The target was rhamnulose-1-phosphate aldolase from Actinobaculum suis.

Target sequence: MGAAGARLDHLAAVEAGAGNISVACKKQPEGVEEIFPVVGELELPVAVPELAGWTVFVTGSGCRLREIKDRPKEIVSVVIPDATGRRAVWRRAPQATFTKPTSEFNSHLGVHADQVARRKVEHHVLVHGQPPYLTLLSHLPELSNDKAYNEAIFRWEAETIIQVPTGVKFLPFMIPGGEELGQANIAGLREHTMTIWAKHGLMVRSDISPMDAVDKVEYLEAGATYYYRHRLLGENAGGGLTKEELRGVVTAFNIDTTLV

Starting nanobody, numbered sequentially like the target: QVQLQESGGGLVQPGGSLRLSCAASGFKLYSVIMRWYRQAPGEEREFVAFIKGFRRRINYADSVKGRFTISRDNGKNTLYLQMNSLKPEDTAVYFCVATGETKPPSWGQGTQVTVSS

Backbone model:
């Protein structure tokens, strides 16, 4: 979590403690009880019986992700849902600086529950961030759909289609922390590894690590950055990967994709 | 149609070596996360190692670090697990697993490794 949080902050991908990370582990990692000795109870924002007995690491509301590496006990807590999935054991370090998990916890839990049930993974990671260029492009009416948004951002870095072959799912603006966003996000992440939350940010998933999830964000933010900067050069600047060049990459790496 | 076929298992003495192979069809190994898992009788499946992407990011479970090596041959579309200094506790069925972005992991049928004197 810490290295990924630092990378997101370096990218200016988090603002005012809005970014958050969670990790769902089927098997509890060693040392959880020693690191998080303060035991309480938590009412969950959504019912997740699929996560019963799982160990969920999650960042606290208002916490700064870049500080996880150096001060994990101040930023992260552990949530262990019970059999109903409506309540959980909540473990914190004495140093915790927050009073509740992230305000996006409903979206994290919903996606973890759906993914572990559907894909039978035993380790699952979610990252919510607000990368400035990907977010900026989500304000543009002409890019407010899957096709246009993906075409805009996949032309500027040759490795992006290799790393994120499903493209992103564009979600129209919905109230942060709300049930509508939560449900749309669950559905969007079934067919994609990243959803764009219009005028807000994104969520990305990984079966491996927060760093792997952030790698995907970096590729796509680079593409969005180049798209933006290219527009500043003027209409006659030209450039970007052509469809033929993208197909060449797809063929060379035998990528399973519908983007080209 | 993704298919994974493990081979190379068998009976070996403690301290011995085996190399497991996993032939893949229907996809390219370097486009997904490839993993080895193992399952001893009466136990849950246990992570062993993974290799990811064309950058070859590799990780091992602590119990096998320094003894096992994961690798792949992109030309043959085959994943390998070189197992050295084998111990009786390494006895298990070993599974090759492909993890895509949007689908359930694809599992092979497994190959038995038995470490016994």
């Amino acid at each position: 979590m810490g290295a990924a949080g630092a990378r997101l902050d370096h990218l200016a991908a988090v603002e005012a403690g809005a970014g958050n990370i969670s990790v769902a582990c089927k098997k509890q990692p060693e040392g959880v009880e020693e690191i998080f000795p303060v035991v309480g109870e938590l009412e969950l924002p959504v019912a997740v019986p699929e996560l019963a007995g799982w160990t969920v690491f999650v960042t606290g509301s208002g916490c700064r992700l870049r500080e996880i590496k150096d001060r994990p006990k101040e930023i992260v807590s552990v949530v262990i849902p019970d059999a109903t999935g409506r309540r959980a054991v909540w473990r914190r370090a004495p140093q915790a600086t927050f009073t509740k998990p992230t305000s996006e916890f409903n979206s994290h839990l919903g996606v973890h529950a759906d993914q572990v049930a559907r894909r039978k993974v035993e380790h699952h990671v979610l990252v919510h961030g607000q990368p400035p260029y990907l977010t900026l492009l989500s304000h543009l009416p002409e890019l407010s759909n899957d096709k246009a948004y993906n075409e805009a951002i996949f032309r500027w870095e040759a490795e992006t289609i290799i790393q994120v072959p499903t493209g992103v799912k564009f979600l129209p603006f919905m109230i942060p922390g709300g049930e509508e966003l939560g449900q749309a996000n669950i559905a969007g992440l079934r067919e994609h590894t990243m959803t764009i939350w219009a005028k807000h940010g994104l969520m990305v998933r990984s079966d491996i690590s927060p760093m792997d999830a952030v790698d995907k964000v970096e590729y796509l933010e680079a593409g969005a950055t180049y798209y933006y900067r290219h527009r500043l050069l003027g209409e006659n600047a030209g450039g970007g990967l052509t469809k033929e060049e993208l197909r060449g990459v797809v063929t060379a790496f035998n990528i399973d994709t519908t983007l080209v | 149609q993704v298919q994974l076929q493990e081979s190379g298992g068998g009976l070996v003495q403690p301290g011995g070596s085996l190399r497991l192979s996993c032939a893949a069809s229907g996809f390219k190994l370097y486009s997904v996360i490839m993993r080895w898992y193992r399952q001893a009788p009466g136990e849950e499946r246990e992570f062993v190692a993974f290799i990811k992407g064309f950058r070859r990011r590799i990780n091992y479970a602590d119990s096998v670090k320094g003894r096992f090596t994961i690798s792949r041959d992109n030309g043959k579309n085959t994943l390998y697990l070189q197992m050295n200094s084998l111990k009786p506790e390494d006895t298990a069925v070993y599974f090759c697993v492909a993890t895509g972005e949007t689908k359930p992991p694809s599992w092979g049928q497994g190959t038995q490794v038995t470490v016994s004197s």

Every structure here, and every gain or loss in binding, was computed rather than measured.

The first variant carried K52→Y in CDR2 and P105→R in CDR3. The starting nanobody could not be placed reliably on the target, so neither old residue had known partners. The result was a predicted loss of affinity. The variant's placement was also uncertain, leaving no contacts to explain the drop.

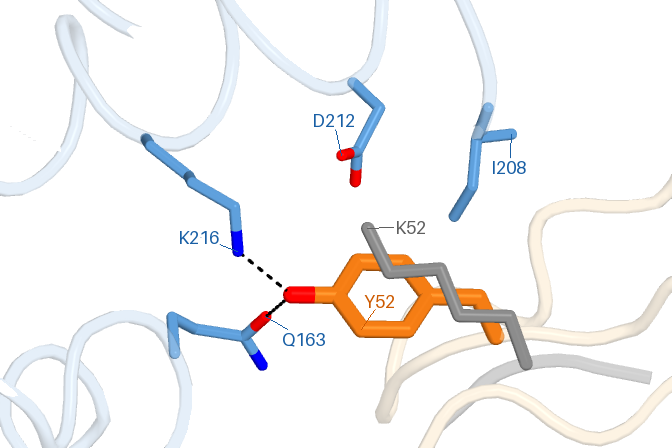
K52→Y is shown with target residues Q163, I208, D212 and K216, with the old side chain gray, the new one orange and the target blue. Each close-up shows one of several predicted models, with close polar atoms joined by dashes; a bond that most other predictions lack is treated as absent in the text.

The next variant combined Y30→D in CDR1 with E101→D and T102→N in CDR3, again at positions without known contacts. When these went into the starting nanobody, predicted affinity fell. No dependable binding mode emerged to suggest why.

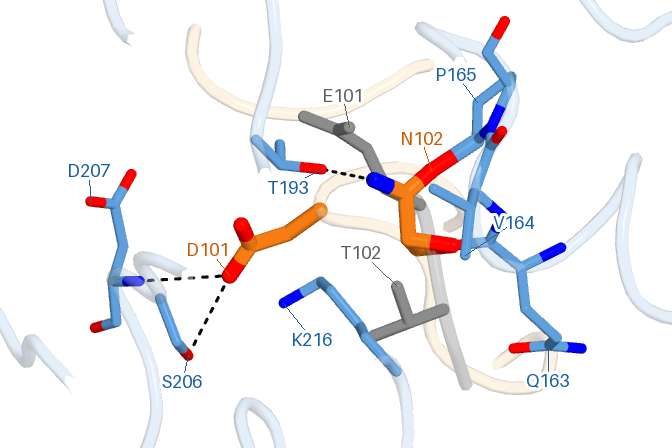
E101→D and T102→N are shown with target residues T193, D207 and K216, with the old binder laid onto the new pose.

Y30→F removed a hydroxyl, and E101→Y exchanged an acid for an aromatic ring, both at sites whose partners were still unknown. The pair was expected to weaken binding. The complex remained ill defined, and the starting sequence remained the current lead.

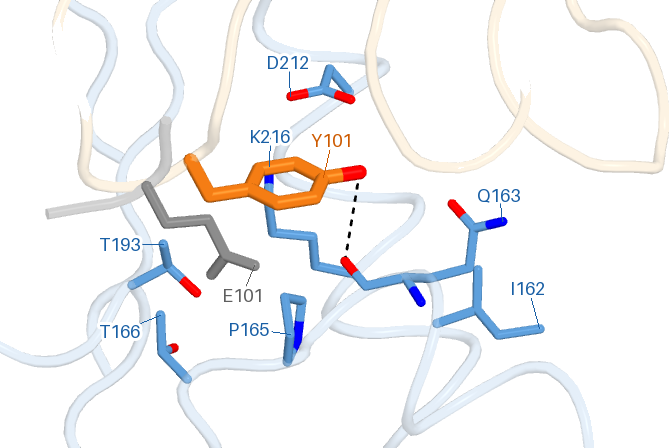
E101→Y is shown with target residues T166, T193, D212 and K216.

R56→K in CDR2 came with T102→I and P105→L in CDR3, none of the old residues having an established contact. This variant gave a large predicted gain in affinity, and all three substitutions passed into the current lead.

The nanobody now had a well-defined position. I102 lay against the target's T166, E191 and H192, and its backbone hydrogen-bonded to the target's R119. L105 rested on the target's V121, while K56 found no lasting partner. The two aliphatic side chains may have anchored CDR3 by covering nonpolar surface, which even charged residues offer along their stems, but no substitution was tested alone.

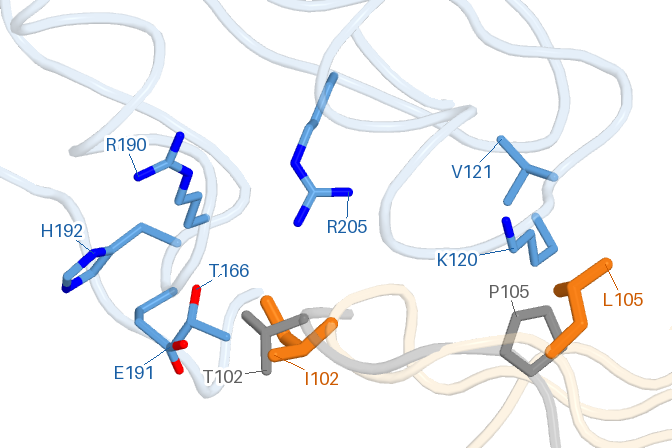
T102→I and P105→L are shown with target residues V121, T166, E191 and H192.

P104→Q and L105→F altered neighboring CDR3 residues that had touched the target's R119 and V121, respectively. With both in the binder, predicted affinity fell sharply and the binding mode became uncertain. Proline restrains a backbone, so its removal may have loosened the loop, or the phenyl ring may have fitted poorly where leucine had sat.

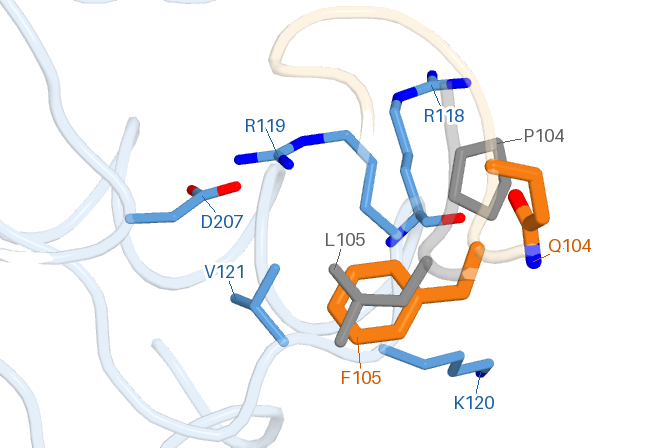
L105→F and P104→Q are shown with target residues R118, R119, V121 and D207.

Another variant joined Y30→Q, T99→K and L105→F. In the current lead, Y30 touched the target's F253, T99 hydrogen-bonded to its R119, and L105 met its V121. The combination was predicted to weaken binding.

Q30 still reached F253, but F105 had no persistent contact. K99 formed a salt bridge with the target's D207 at the price of sitting near the positive R119, and binder R35 and E101 each lost an interaction with D207. Repulsion and the missing V121 contact plausibly outweighed the new salt bridge.

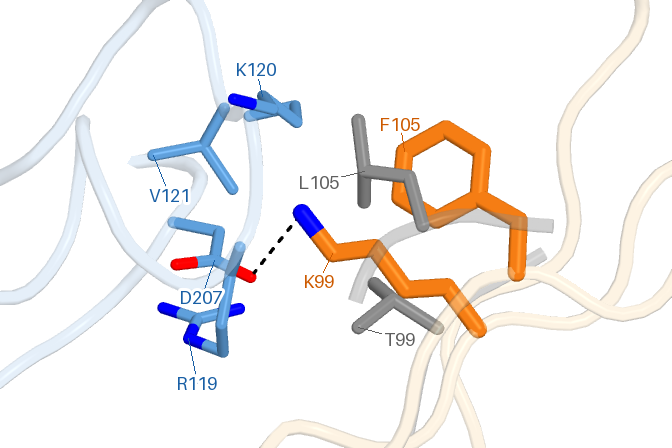
T99→K and L105→F are shown with target residues R119, V121 and D207.

K28→L and F54→W were then paired with T99→K. The old residues had contacted the target's N254, F253 and R119, respectively. A large loss of affinity was predicted, and the variant could not be positioned with any certainty. Lysine near R119 was again a suspect, though the bulkier tryptophan or the change at position 28 could also have mattered.

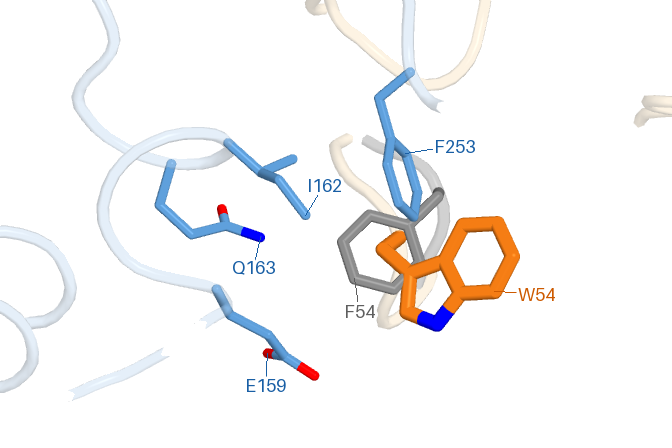
F54→W is shown with target residues E159, I162, Q163 and F253.

R35→M, F50→H and I102→W touched all three CDRs. R35 had hydrogen-bonded to the backbone of target D207, F50 had leaned on target I208, and I102 had occupied the target's T166, E191 and H192 patch. Putting them into the binder lowered predicted affinity steeply and left no reliable complex. Methionine cannot replace arginine's hydrogen bond, histidine is more polar than phenylalanine, and tryptophan may have been too large, so any of them could have contributed.

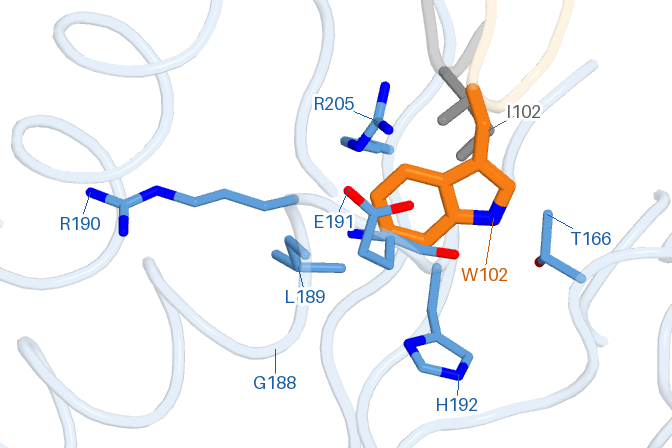
I102→W is shown with target residues T166, E191, H192 and R205, with the variant laid onto the earlier design's pose.

Next came I33→L, F54→L and E101→Q. I33 had touched the target's I208, and F54 its F253. E101 had formed a salt bridge with target K216 and hydrogen bonds involving the backbone at target R205 and D207, while lying near the acidic D207 and D212. The set was expected to weaken binding greatly.

The pose was no longer well defined. Glutamine would ease repulsion from the acids but forfeit the salt bridge, perhaps a poor trade, although the two leucines could share the blame.

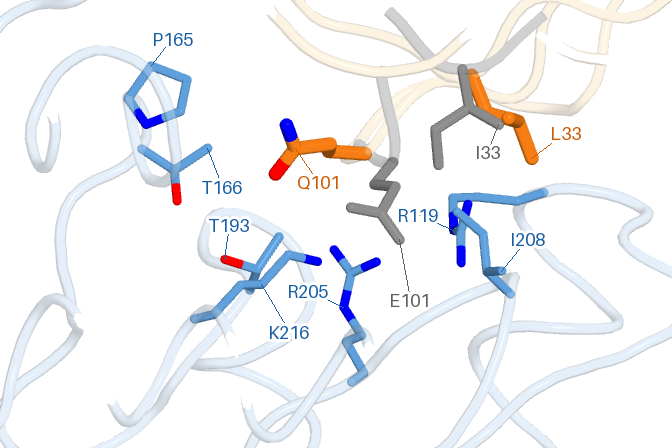
E101→Q and I33→L are shown with target residues R205, I208 and K216.

Y30→S, R55→G and I102→T each shortened a side chain. Y30 had met the target's F253, R55 had formed a salt bridge with its E159, and I102 had covered its T166, E191 and H192. The variant showed a predicted loss of affinity.

S30 only grazed the target's F253 and N254, G55 made no regular contact, and T102 kept just E191. Binder R35 gained a salt bridge with target D207, but this apparently did not repay the lost coverage.

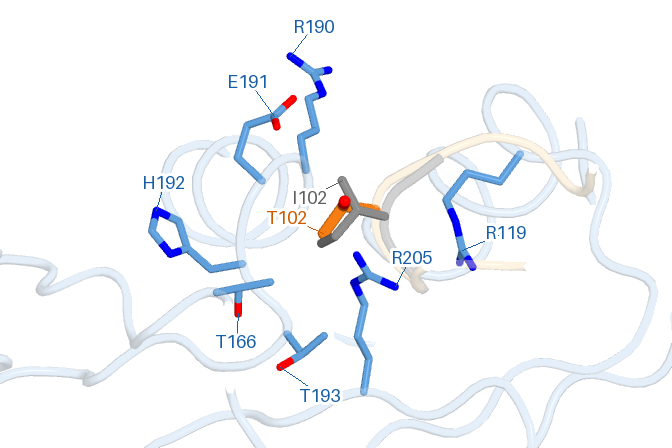
I102→T is shown with target residues R119, T166, E191 and H192.

F54→Y and R57→Y placed two tyrosines in CDR2. F54 had touched the target's F253, and R57 had formed a salt bridge with its D215. With this pair in the binder, predicted affinity rose, and the variant became the current lead.

Y57 lay against the target's I208 and D212 and hydrogen-bonded to D215 and the backbone of M211 and D212. Y54 had no consistent partner. Binder Y30 picked up target I162, while I102 and K103 lost backbone hydrogen bonds to target R119. Y57 seemed the likelier contributor, since tyrosine offers both a ring to bury and a hydroxyl for a nearby acid, but it was not tested separately.

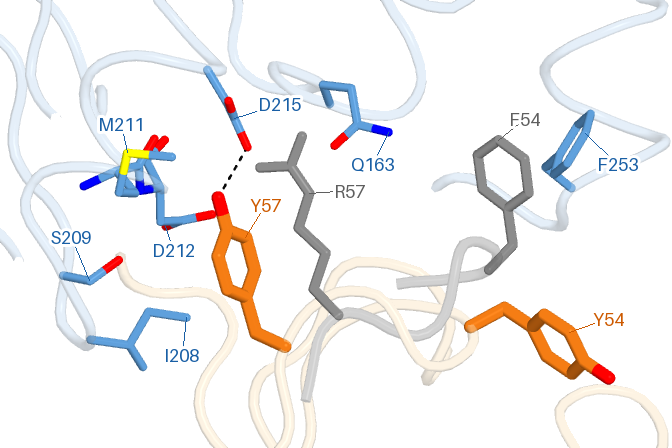
R57→Y and F54→Y are shown with target residues I208, M211, D212, D215 and F253.

I33→L and I102→T were then tried together, replacing isoleucines that touched the target's I208 and its T166, E191 and H192 patch, respectively. They were predicted to weaken binding substantially.

L33 still met I208, but T102 lost T166. Binder K52 also lost its close contact with target D212, and E101 shifted, giving up a hydrogen bond to target D207 and gaining one to R119. As before, threonine covered less than isoleucine, although leucine's different branching may also have disturbed the fit.

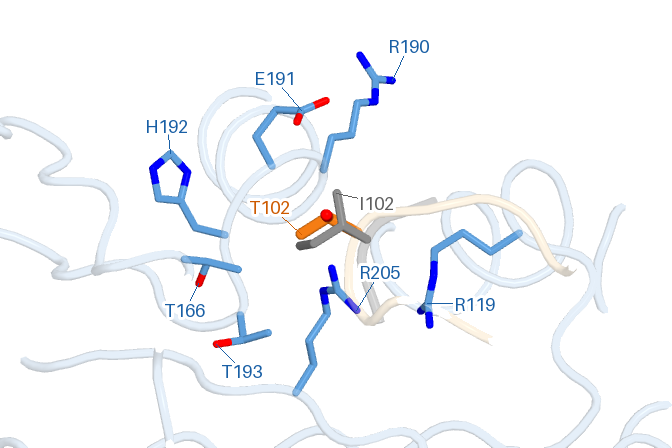
I102→T is shown with target residues T166, E191, H192 and T193.

F50→I, Y57→N and P104→Y followed. F50 had touched the target's I208, Y57 had bridged its I208, M211, D212 and D215, and P104 had rested on its R119. The outcome was a large predicted drop in affinity.

The nanobody shifted on the target. I50 touched target D207 and I208, N57 kept I208 and D212 but lost M211 and D215, and Y104 merely brushed R119, K120 and V121. Binder K28, I33 and K52 lost contacts too, suggesting that the two rings and the proline had together helped set the orientation.

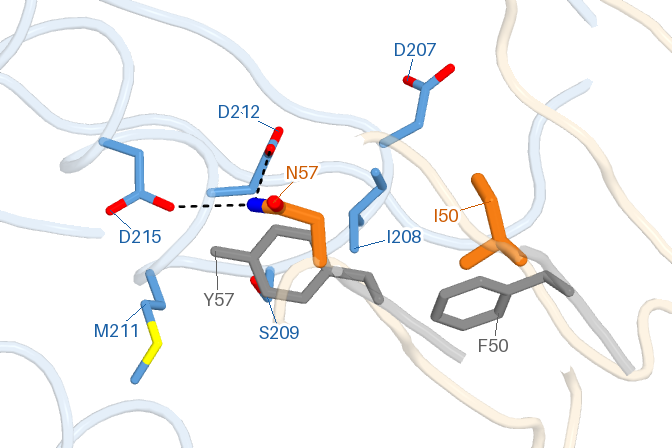
Y57→N and F50→I are shown with target residues D207, I208, D212 and D215.

Y57→M came with K103→L and L105→K. Y57 had held its hydrogen bonds around target D212 and D215, K103 had only skimmed target R119, and L105 had covered target V121. When these entered the binder, predicted affinity fell heavily and no trustworthy pose remained. Methionine lacks tyrosine's hydroxyl, and lysine would bring a positive charge beside a valine in an already basic stretch, either of which could explain the loss.

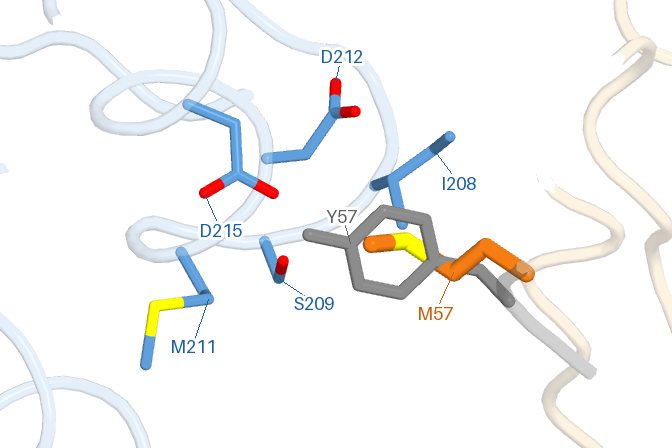
Y57→M is shown with target residues I208, M211, D212 and D215.

S31→T and V32→Y in CDR1 were combined with T99→D. S31 had lightly touched the target's I162 and I255, V32 had no regular partner, and T99 had hydrogen-bonded to the target's R119. The trio was expected to strengthen binding and was carried into the current lead.

D99 formed a salt bridge with R119, despite lying near the target's acidic D207. T31 settled against I255, and Y32 made no lasting contact. Binder Y54 now reached target Q163, while Y30 lost I162. Both lysine variants at position 99 had fared worse, which suggested that complementing R119 mattered more than complementing D207, though threonine's extra methyl at position 31 may also have helped.

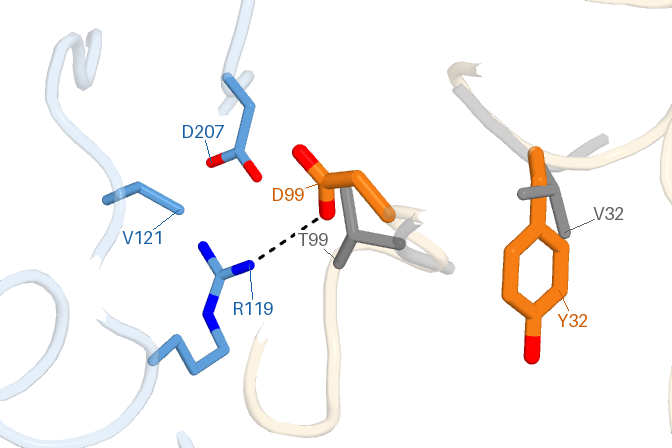
T99→D and V32→Y are shown with target residues R119, V121 and D207.

Y54→N, E101→Y and I102→D were tested next. Y54 had hydrogen-bonded to the target's E159 and touched its I162 and Q163, E101 had paired with its K216, and I102 had covered its T166, E191 and H192. This variant brought a large predicted loss of affinity and an uncertain placement. Removing the salt bridge, shrinking residue 54 and putting an acid beside E191 were all plausible causes.

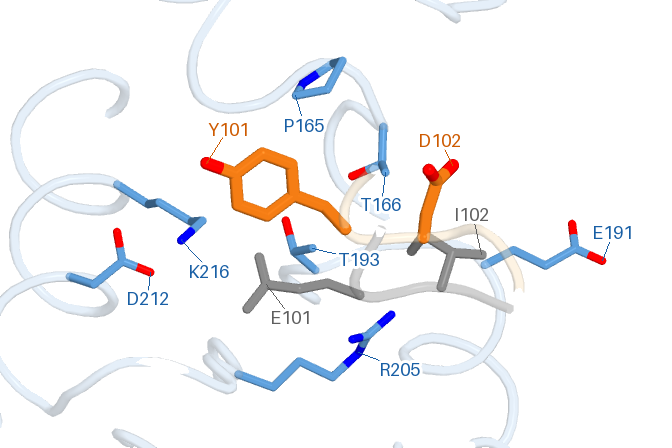
E101→Y and I102→D are shown with target residues T166, E191, R205 and K216.

F50→A and D99→F replaced a ring that touched the target's I208 and an acid that paired with its R119. With these in the binder, predicted affinity dropped sharply, and the binding mode was unresolved. Alanine probably left a gap at I208, while phenylalanine would put an uncharged ring between the target's R119 and D207.

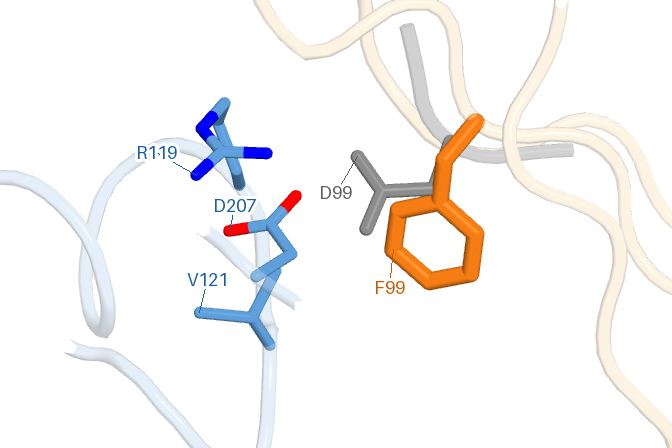
D99→F is shown with target residues R119, V121 and D207.

The best design overall carried S31→T, V32→Y, F54→Y, R56→K, R57→Y, T99→D, T102→I and P105→L. It had a well-defined modelled interface and was predicted to bind far better than the start.

Its sequence was: QVQLQESGGGLVQPGGSLRLSCAASGFKLYTYIMRWYRQAPGEEREFVAFIKGYRKYINYADSVKGRFTISRDNGKNTLYLQMNSLKPEDTAVYFCVADGEIKPLSWGQGTQVTVSS

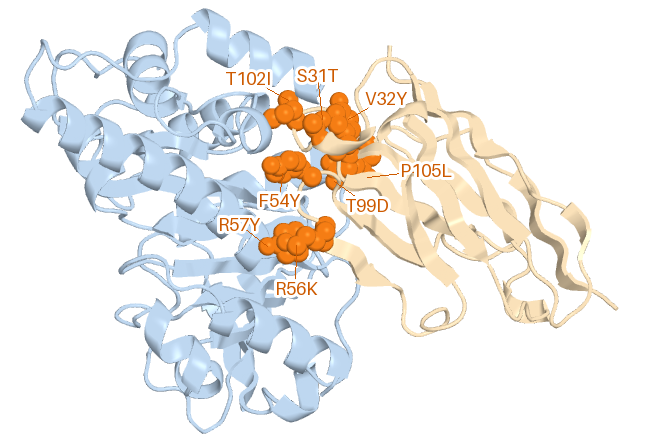
The whole final complex is shown with the target pale blue, the binder pale orange and the side chains that differ from the start as orange spheres.

The predictions favored a CDR3 with two acids, D99 for the target's R119 and E101 for its K216, beside two medium aliphatic residues, I102 on its T166, E191 and H192 and L105 on its V121. P104 added contact with R119. Around the target's I208 they favored the nonpolar I33 and F50, together with Y57, whose hydroxyl could reach target D215. Binder K52 paired with target D212, Y54 hydrogen-bonded to target E159, and Y30 and T31 covered target F253 and I255.

They disfavored variants with lysine or phenylalanine at binder position 99, no glutamate at 101, a polar or oversized residue at 102, a basic or aromatic residue at 105, or smaller replacements for F50 and Y57. Because substitutions always came in groups, these preferences were inferences from combinations.